The starting design was a 65-residue, three-helix minibinder against Natterin-3 from Mirini. All structures and binding effects described here were computed, not measured.

Target sequence: MAGYGWVPPSHCSGTFHWVPSNDGSVPPGAVQAGQDGDGGPLFVGRAFHQGDVIPCKVSVTHGCAYLPFGGQEVMSHNYEVLVSRHIAWQPSRDGEIPSDAIRIGQSSDGEPLYAGRVMHEGTFTPGKVHPSHKCLYIPYGGEEIRFTEYEIMILI

Starting binder: QALPANLTPDQEMAVVILRMMLTDIEQNPGQYERQRKKRAKKYLQILDVEGFEELKERARAYLAQ

The predicted pose of the binder on its target:
């Protein structure tokens, strides 16, 4: 049996958990959400930045996580990776949050943030659904890019 | 992971924020100290429940610096 941080609470043992990771590492069972332009896999993560816990893309190939913040694609070497076999992607728009969406993070203002993804330039890129901004933001090409129609991650 | 079934959503997120912020502080010391201490105090107050004593001690130790 794993220690305190590994042993899941009884209500979480069969659904999902977060694994602290760094420098492009991903654990077994990580949720793949897309690919970068080079064909490298992108995984669902979250990272802390300036008071926010932000849904992000984890790139094994680039050795880091990238997160959308402040108009930019921000790099982080430390992040948590989502591990689950119970994830699906559902069409969504305009910041709408279905009841089965997983709260991934939170803005410094206290607003819940969710994971989403969008097909952009031929591949899916995961990012943050920001309900009050009525959009998904993805970290892409050095920028934080806004989309009003996308897929949102849900627990099944 | 010690997220008891009775935590409110705000308390669940307080655990996440404290854990991730304290890790960030350890790896990037000496930055944003006023903001970091304000956040540590805020989320400690939200996490006013039994449990999480190791996390709470880390946060209190940071606040005492």
């Amino acid at each position: 049996m794993a220690g305190y941080g590994w042993v899941p609470p009884s209500h979480c043992s069969g659904t999902f958990h977060w694994v602290p990771s760094n420098d492009g590492s991903v654990p077994p069972g990580a949720v793949q959400a897309g690919q970068d332009g080079d064909g490298g896999p992108l995984f669902v993560g979250r990272a802390f930045h300036q008071g926010d816990v932000i849904p992000c893309k984890v790139s094994v190939t680039h050795g880091c996580a990238y997160l959308p913040f402040g108009g930019q694609e921000v790099m982080s070497h430390n992040y948590e990776v989502l591990v689950s076999r119970h994830i699906a992607w559902q069409p969504s728009r305009d910041g709408e949050i279905p009841s089965d969406a997983i709260r991934i993070g939170q803005s410094s203002d206290g607003e819940p943030l969710y994971a989403g993804r969008v097909m952009h330039e031929g591949t899916f890129t995961p990012g943050k659904v920001h309900p009050s901004h009525k959009c998904l933001y993805i970290p892409y090409g050095g920028e934080e890019i806004r989309f009003t129609e996308y897929e949102i991650m849900i627990l099944i | 992971q010690a997220l008891p079934a009775n935590l409110t959503p705000d308390q669940e997120m307080a655990v996440v924020i404290l854990r991730m912020m304290l890790t960030d502080i350890e790896q990037n010391p000496g930055q944003y100290e006023r903001q970091r201490k304000k956040r540590a105090k805020k989320y400690l107050q939200i996490l006013d429940v039994e449990g999480f004593e190791e996390l709470k001690e880390r946060a209190r130790a940071y606040l005492a610096q």

The binder's first helix lay across the target's strands. Binder Met13 rested on target Arg103, Gly105 and Gln106, while binder Val16, Met20, Met21 and Asp24 covered the patch around target Arg46, Phe48 and Val53. Binder Arg19 formed a salt bridge with target Glu80, and the second helix added hydrogen bonds to target Gln50 and Gln106.

Each variant was compared with the parent, the best design up to that point. Below, residues are the binder's unless assigned to the target.

## Variant 1

Two first-helix mutations came together: valine 16 to threonine and threonine 23 to tyrosine. Val16 had packed against target Arg46 and Val53, while Thr23 had no stable contact. Predicted binding was greatly improved, and this became the parent.

Thr16 kept the packing and added a hydrogen bond to target Arg46. Tyr23 reached target Gly3, Tyr4 and Asn78, hydrogen-bonding to the last. The binder shifted, bringing Met20 against target Tyr4 and costing Gln27 and Arg39 their hydrogen bonds. A valine-sized polar group and a far-reaching ring may both have helped.

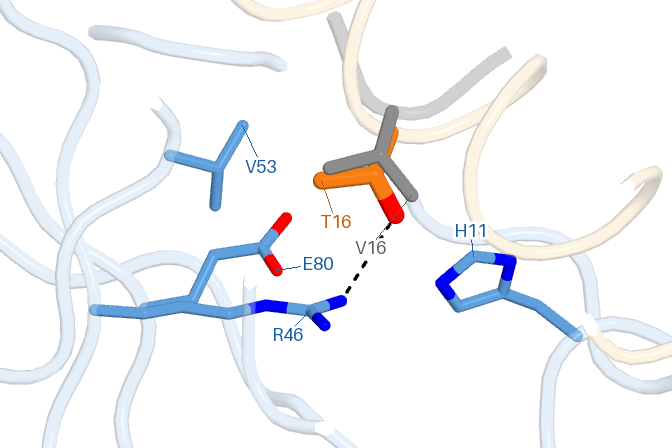
Valine 16 to threonine near target Arg46 and Val53, with the old side chain gray, the new one orange and target residues blue. In every panel, a dashed line is a polar contact in that particular model; only those that persist from model to model count as bonds in the text.

## Variant 2

This variant changed leucine 3 to tyrosine, tyrosine 32 to tryptophan and tyrosine 43 to glutamine. Leu3 had no steady contact, Tyr32 grazed target Gln50, and Tyr43 hydrogen-bonded to target Gln106. Predicted binding was reduced. Both new loop rings only brushed the target, Gln43 found no partner, and Met20 left target Tyr4. No single cause could be separated.

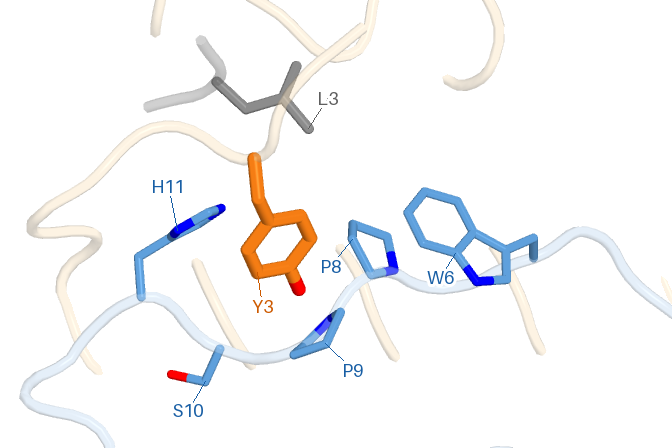
Leucine 3 to tyrosine near target Pro8 and Pro9.

## Variant 3

Near the N-terminus, the mutations were alanine 5 to leucine, leucine 7 to methionine and proline 9 to leucine. Ala5 had no stable contact, Leu7 brushed target Ser10 and His11, and Pro9 skimmed target Arg103. Predicted binding was sharply reduced. Leu9 packed against target His11, but the binder moved and Thr16, Met20 and Tyr23 each lost packing, which probably outweighed the gain.

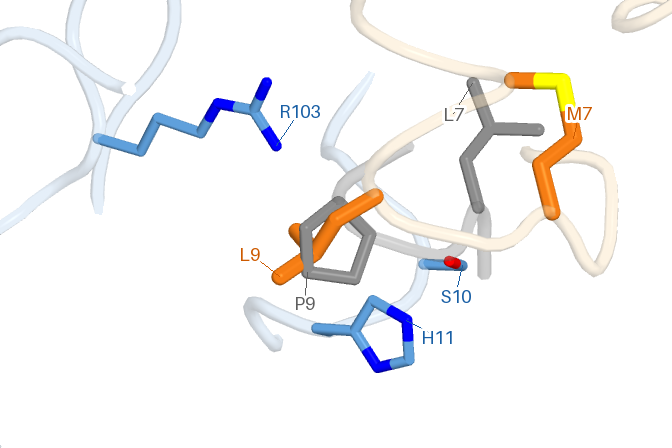
Proline 9 to leucine and leucine 7 to methionine near target Ser10, His11 and Arg103.

## Variant 4

Leucine 3 to alanine, away from the interface, accompanied aspartate 24 to glutamine, which altered a residue resting on target Phe48. The pair greatly reduced predicted binding. Gln24 hydrogen-bonded to the backbone of target Phe48, and Ile17 and Arg39 gained contacts in a shifted pose. That shift may have been costly, since Thr16 lost its packing and Met20 left target Tyr4.

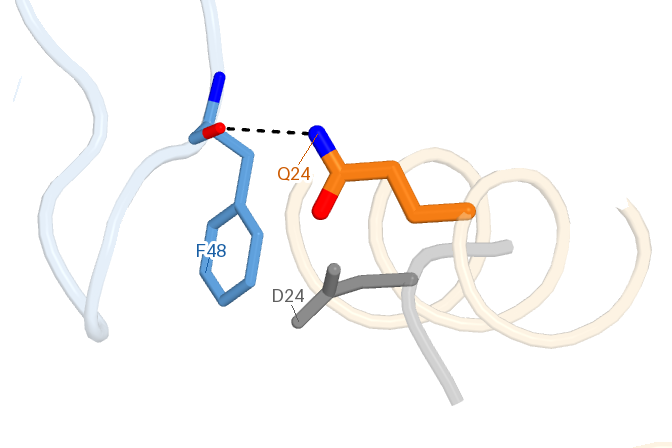
Aspartate 24 to glutamine beside target Phe48.

## Variant 5

The sole mutation was leucine 7 to serine, at a loop position that had grazed target Ser10 and His11. Predicted binding was strongly reduced. Ser7 made no lasting contact, while Ile17 gained packing on target Gln106. These changes hardly explained the loss; leucine may have supported the binder's own fold.

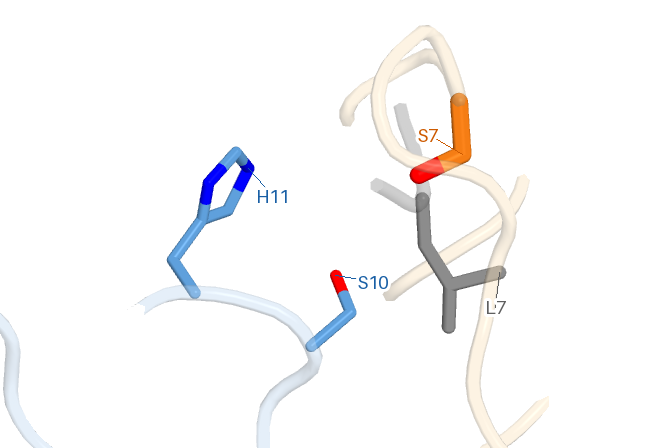
Leucine 7 to serine near target Ser10 and His11.

## Variant 6

Three loop positions changed: alanine 5 to leucine, leucine 7 to histidine and phenylalanine 52 to tyrosine. Ala5 had been free of the target, Leu7 at its edge, and Phe52 against target Pro8. Predicted binding was reduced. None of the replacements held a contact, and Tyr43 lost its hydrogen bond. Removing Leu7 may again have contributed.

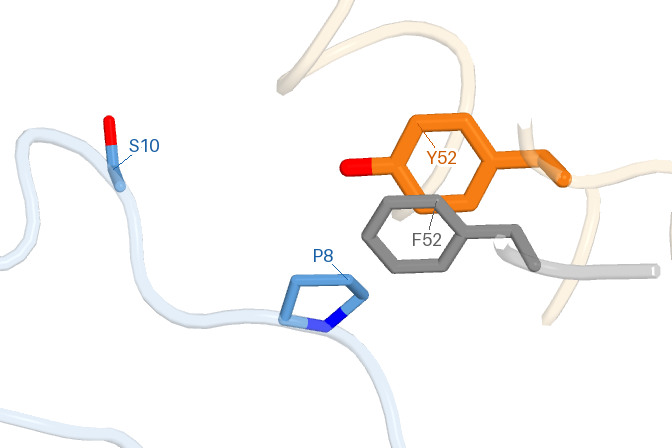
Phenylalanine 52 to tyrosine near target Pro8 and Ser10.

## Variant 7

This variant combined methionine 13 to isoleucine, tyrosine 23 to glutamate and phenylalanine 52 to leucine. Met13 had covered target Val53, Arg103, Gly105 and Gln106; Tyr23, target Gly3, Tyr4 and Asn78; and Phe52, target Pro8. Predicted binding was greatly reduced, and the binder could not be placed reliably. Shortening side chains at both ends of the binding helix probably removed too much packing.

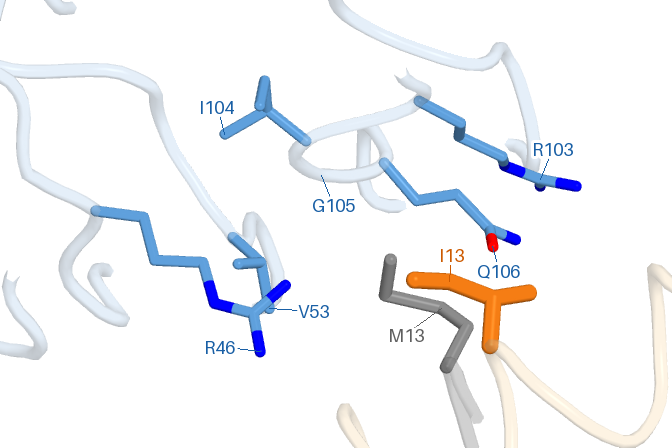
Methionine 13 to isoleucine near target Arg103, Gly105 and Gln106.

## Variant 8

Leucine 3 to aspartate was paired with methionine 21 to phenylalanine. Only Met21 had a steady contact, with target Phe48. A large reduction in predicted binding followed. Phe21 merely brushed that residue, perhaps because a rigid ring fitted less well than an aliphatic chain, although Asp3, still without a contact, could also have been responsible.

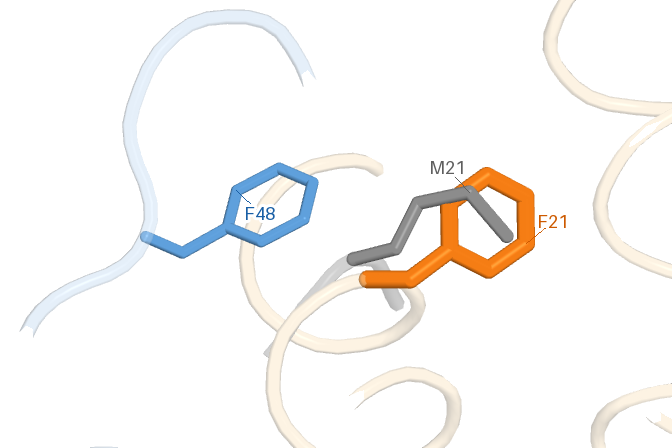
Methionine 21 to phenylalanine beside target Phe48.

## Variant 9

Tyrosine 32 to aspartate replaced a loop residue that had only skimmed target Gln50. Predicted binding was improved, and the mutation was carried forward. Asp32 made no stable contact, so the interface offered no explanation. A small charged residue may simply have suited this loop better than a ring.

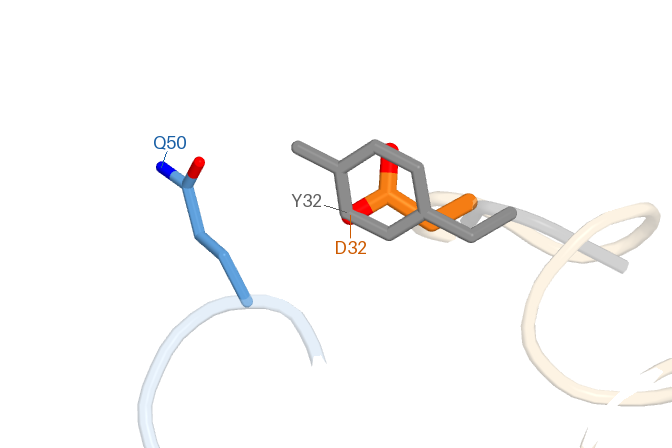
Tyrosine 32 to aspartate near target Gln50.

## Variant 10

Leucine 7 to threonine came with methionine 20 to valine. Leu7 had grazed target Ser10, while Met20 lay among target Tyr4, Arg46, Ala47, Phe48, Val53 and Glu80. Predicted binding was severely reduced, with no dependable pose. Valine was probably too short to fill this site, though losing Leu7 had been costly even alone.

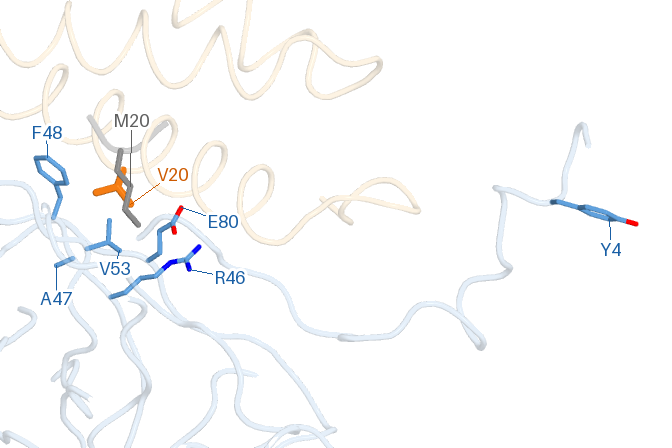
Methionine 20 to valine among target Tyr4, Phe48, Val53 and Glu80.

## Variant 11

The mutations were methionine 21 to leucine, arginine 39 to glutamine and tyrosine 43 to isoleucine. Met21 had packed against target Phe48, Arg39 had brushed target Gln50, Gly51 and Ser108, and Tyr43 had hydrogen-bonded to target Gln106. Together they improved predicted binding, giving a new parent.

Leu21 stayed on target Phe48, Gln39 hydrogen-bonded to the backbone of target Gly51, and Ile43 made no steady contact. As the pose shifted, Met13 and Thr16 left target Val53 and Met20 left target Arg46. The new backbone bond may have helped, but no mutation was isolated.

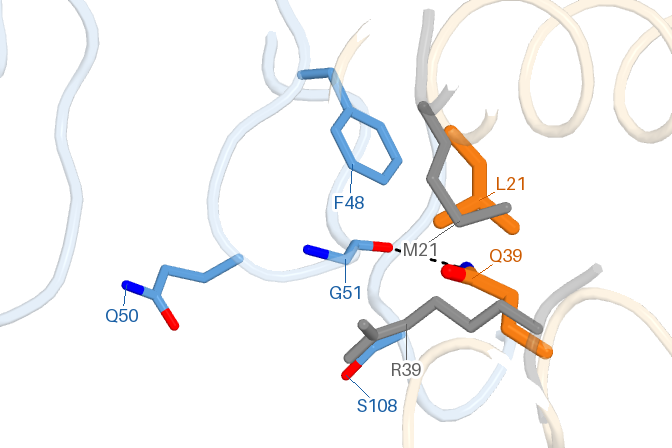
Arginine 39 to glutamine and methionine 21 to leucine near target Phe48, Gln50 and Gly51.

## Variant 12

This variant carried valine 15 to leucine, isoleucine 17 to asparagine and phenylalanine 52 to isoleucine. Of these, only Ile17 had a stable contact in the parent, against target Gln106. Predicted binding was greatly reduced, and no reliable complex emerged. Polar asparagine may have weakened both that packing and the helix itself.

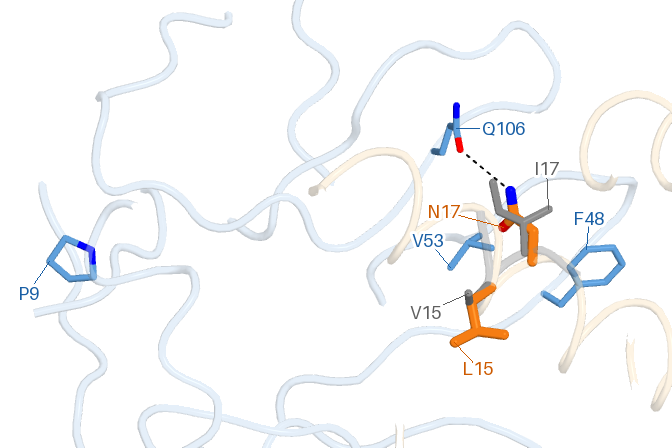
Isoleucine 17 to asparagine and valine 15 to leucine near target Phe48, Val53 and Gln106.

## Variant 13

Aspartate 10 to glutamate lengthened the salt-bridge partner of target Arg103, and methionine 20 to glutamine altered the residue lying among target Tyr4, Phe48, Val53 and Glu80. Predicted binding was sharply reduced, leaving the pose uncertain. Since glutamate kept the charge, an amide in a largely nonpolar site seemed the likelier cause.

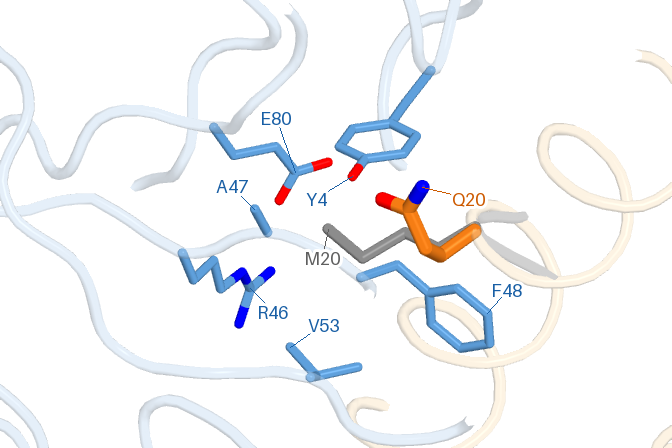
Methionine 20 to glutamine, overlaid on the parent's pose, near target Tyr4, Phe48 and Val53.

## Variant 14

Here proline 9 to serine joined arginine 19 to glutamine and methionine 20 to glutamine. Pro9 had grazed target Arg103, Arg19 had paired with target Glu80 despite the nearby positive charge of target Arg46, and Met20 had filled the central site. Predicted binding was strongly reduced. No convincing pose remained, plausibly because the salt bridge and nonpolar packing went together.

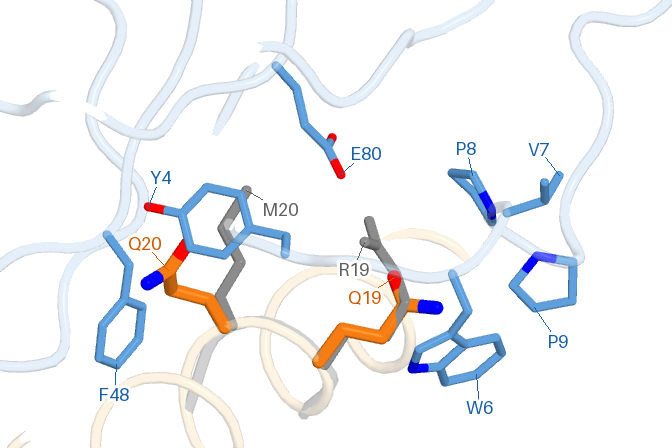
Methionine 20 to glutamine and arginine 19 to glutamine, overlaid on the parent's pose, near target Tyr4, Phe48 and Glu80.

## Variant 15

The first helix received glutamate 12 to arginine, threonine 16 to serine and arginine 19 to glutamine. Glu12 had brushed target Ser10 and His11, Thr16 had packed against and hydrogen-bonded to target Arg46, and Arg19 had paired with target Glu80. Predicted binding was greatly reduced, and the placement was unreliable. Losing threonine's methyl group, losing the salt bridge or reversing the charge at position 12 could each have mattered.

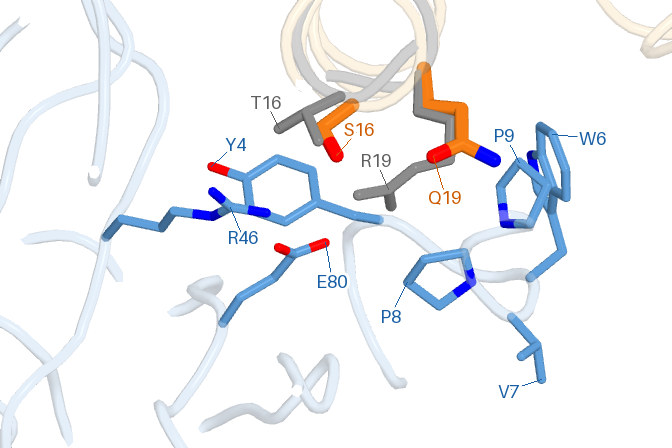
Arginine 19 to glutamine and threonine 16 to serine, overlaid on the parent's pose, near target Arg46 and Glu80.

## Variant 16

Methionine 13 to serine was combined with leucine 55 to methionine. Met13 had rested on target Arg103, Gly105 and Gln106, while third-helix Leu55 had no steady contact. The pair sharply reduced predicted binding. Ser13 hydrogen-bonded to target Arg103 but lost the packing, probably a poor exchange.

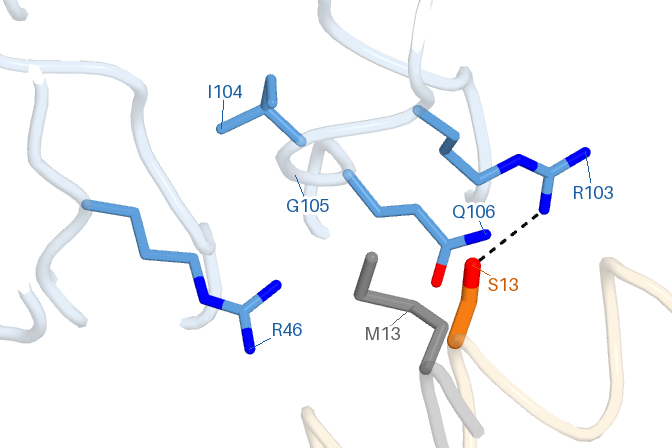
Methionine 13 to serine near target Arg103, Gly105 and Gln106.

## Variant 17

Methionine 13 to glutamine changed the same packing residue by itself. Predicted binding was greatly reduced. Gln13 still lay against target Gly105 and Gln106 and hydrogen-bonded to the former's backbone, but no longer packed on target Arg103. Met20 regained target Arg46. Because glutamine has a similar length, methionine's nonpolar character probably mattered as well as its reach.

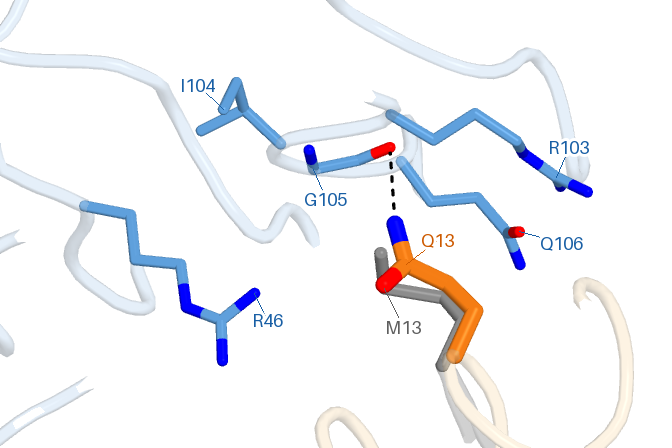
Methionine 13 to glutamine near target Arg103, Gly105 and Gln106.

## Variant 18

Methionine 13 to serine and methionine 20 to asparagine replaced the residues covering the target's Arg103 and Phe48 patches, respectively. Predicted binding was severely reduced, with no trustworthy pose. Short polar side chains probably left both patches poorly filled.

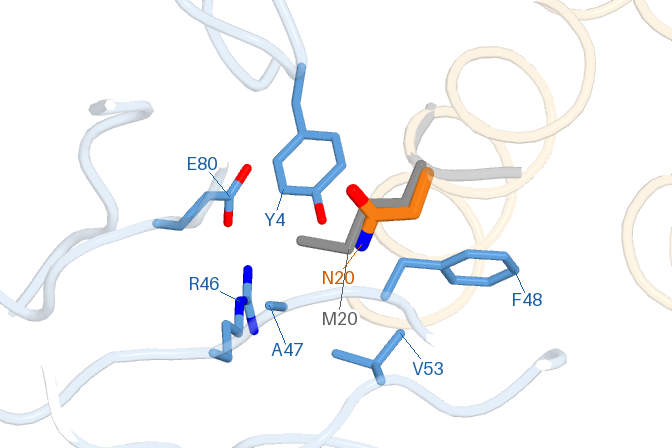
Methionine 20 to asparagine, overlaid on the parent's pose, near target Tyr4, Phe48 and Val53.

## The final design and the target's preferences

Variant 11 was the best overall, with a confidently modelled interface and predicted binding greatly improved over the start. It carried Thr16, Leu21, Tyr23, Asp32, Gln39 and Ile43.

Final binder: QALPANLTPDQEMAVTILRMLLYDIEQNPGQDERQRKKQAKKILQILDVEGFEELKERARAYLAQ

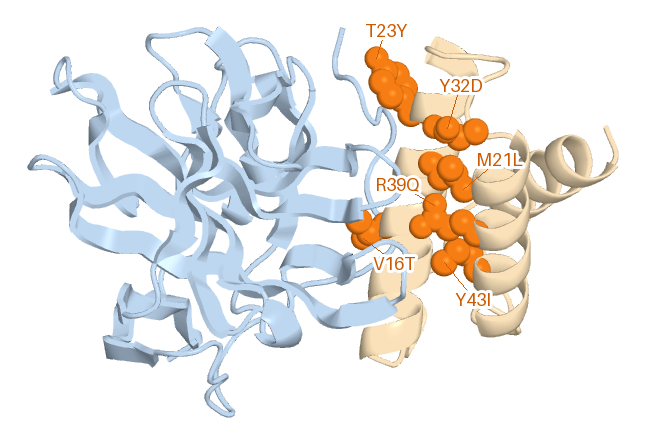
The final complex, with the target pale blue, the binder pale orange and side chains that differ from the start as orange spheres.

The predictions favored a binding helix with long, flexible, nonpolar side chains at two positions: Met13 over target Arg103, Gly105 and Gln106, and Met20 among target Tyr4, Phe48, Val53 and Glu80. The evidence was more direct for Met13, since Met20 was never changed alone.

Around them, the favored arrangement had a small hydroxyl-bearing Thr16 at target Arg46, an aromatic Tyr23 reaching target Gly3, Tyr4 and Asn78, and aliphatic Ile17 and Leu21 against target Gln106 and Phe48. Asp24 also rested on target Phe48, and Gln39 bonded to the backbone of target Gly51. Oppositely charged Asp10 and Arg19 met target Arg103 and Glu80. Most of these preferences rested on combined mutations.

Outside the main interface, the predictions favored keeping Leu7 and placing aspartate at position 32. They argued against shorter or polar replacements for either methionine, and against trading established packing for a new hydrogen bond at position 13 or 24.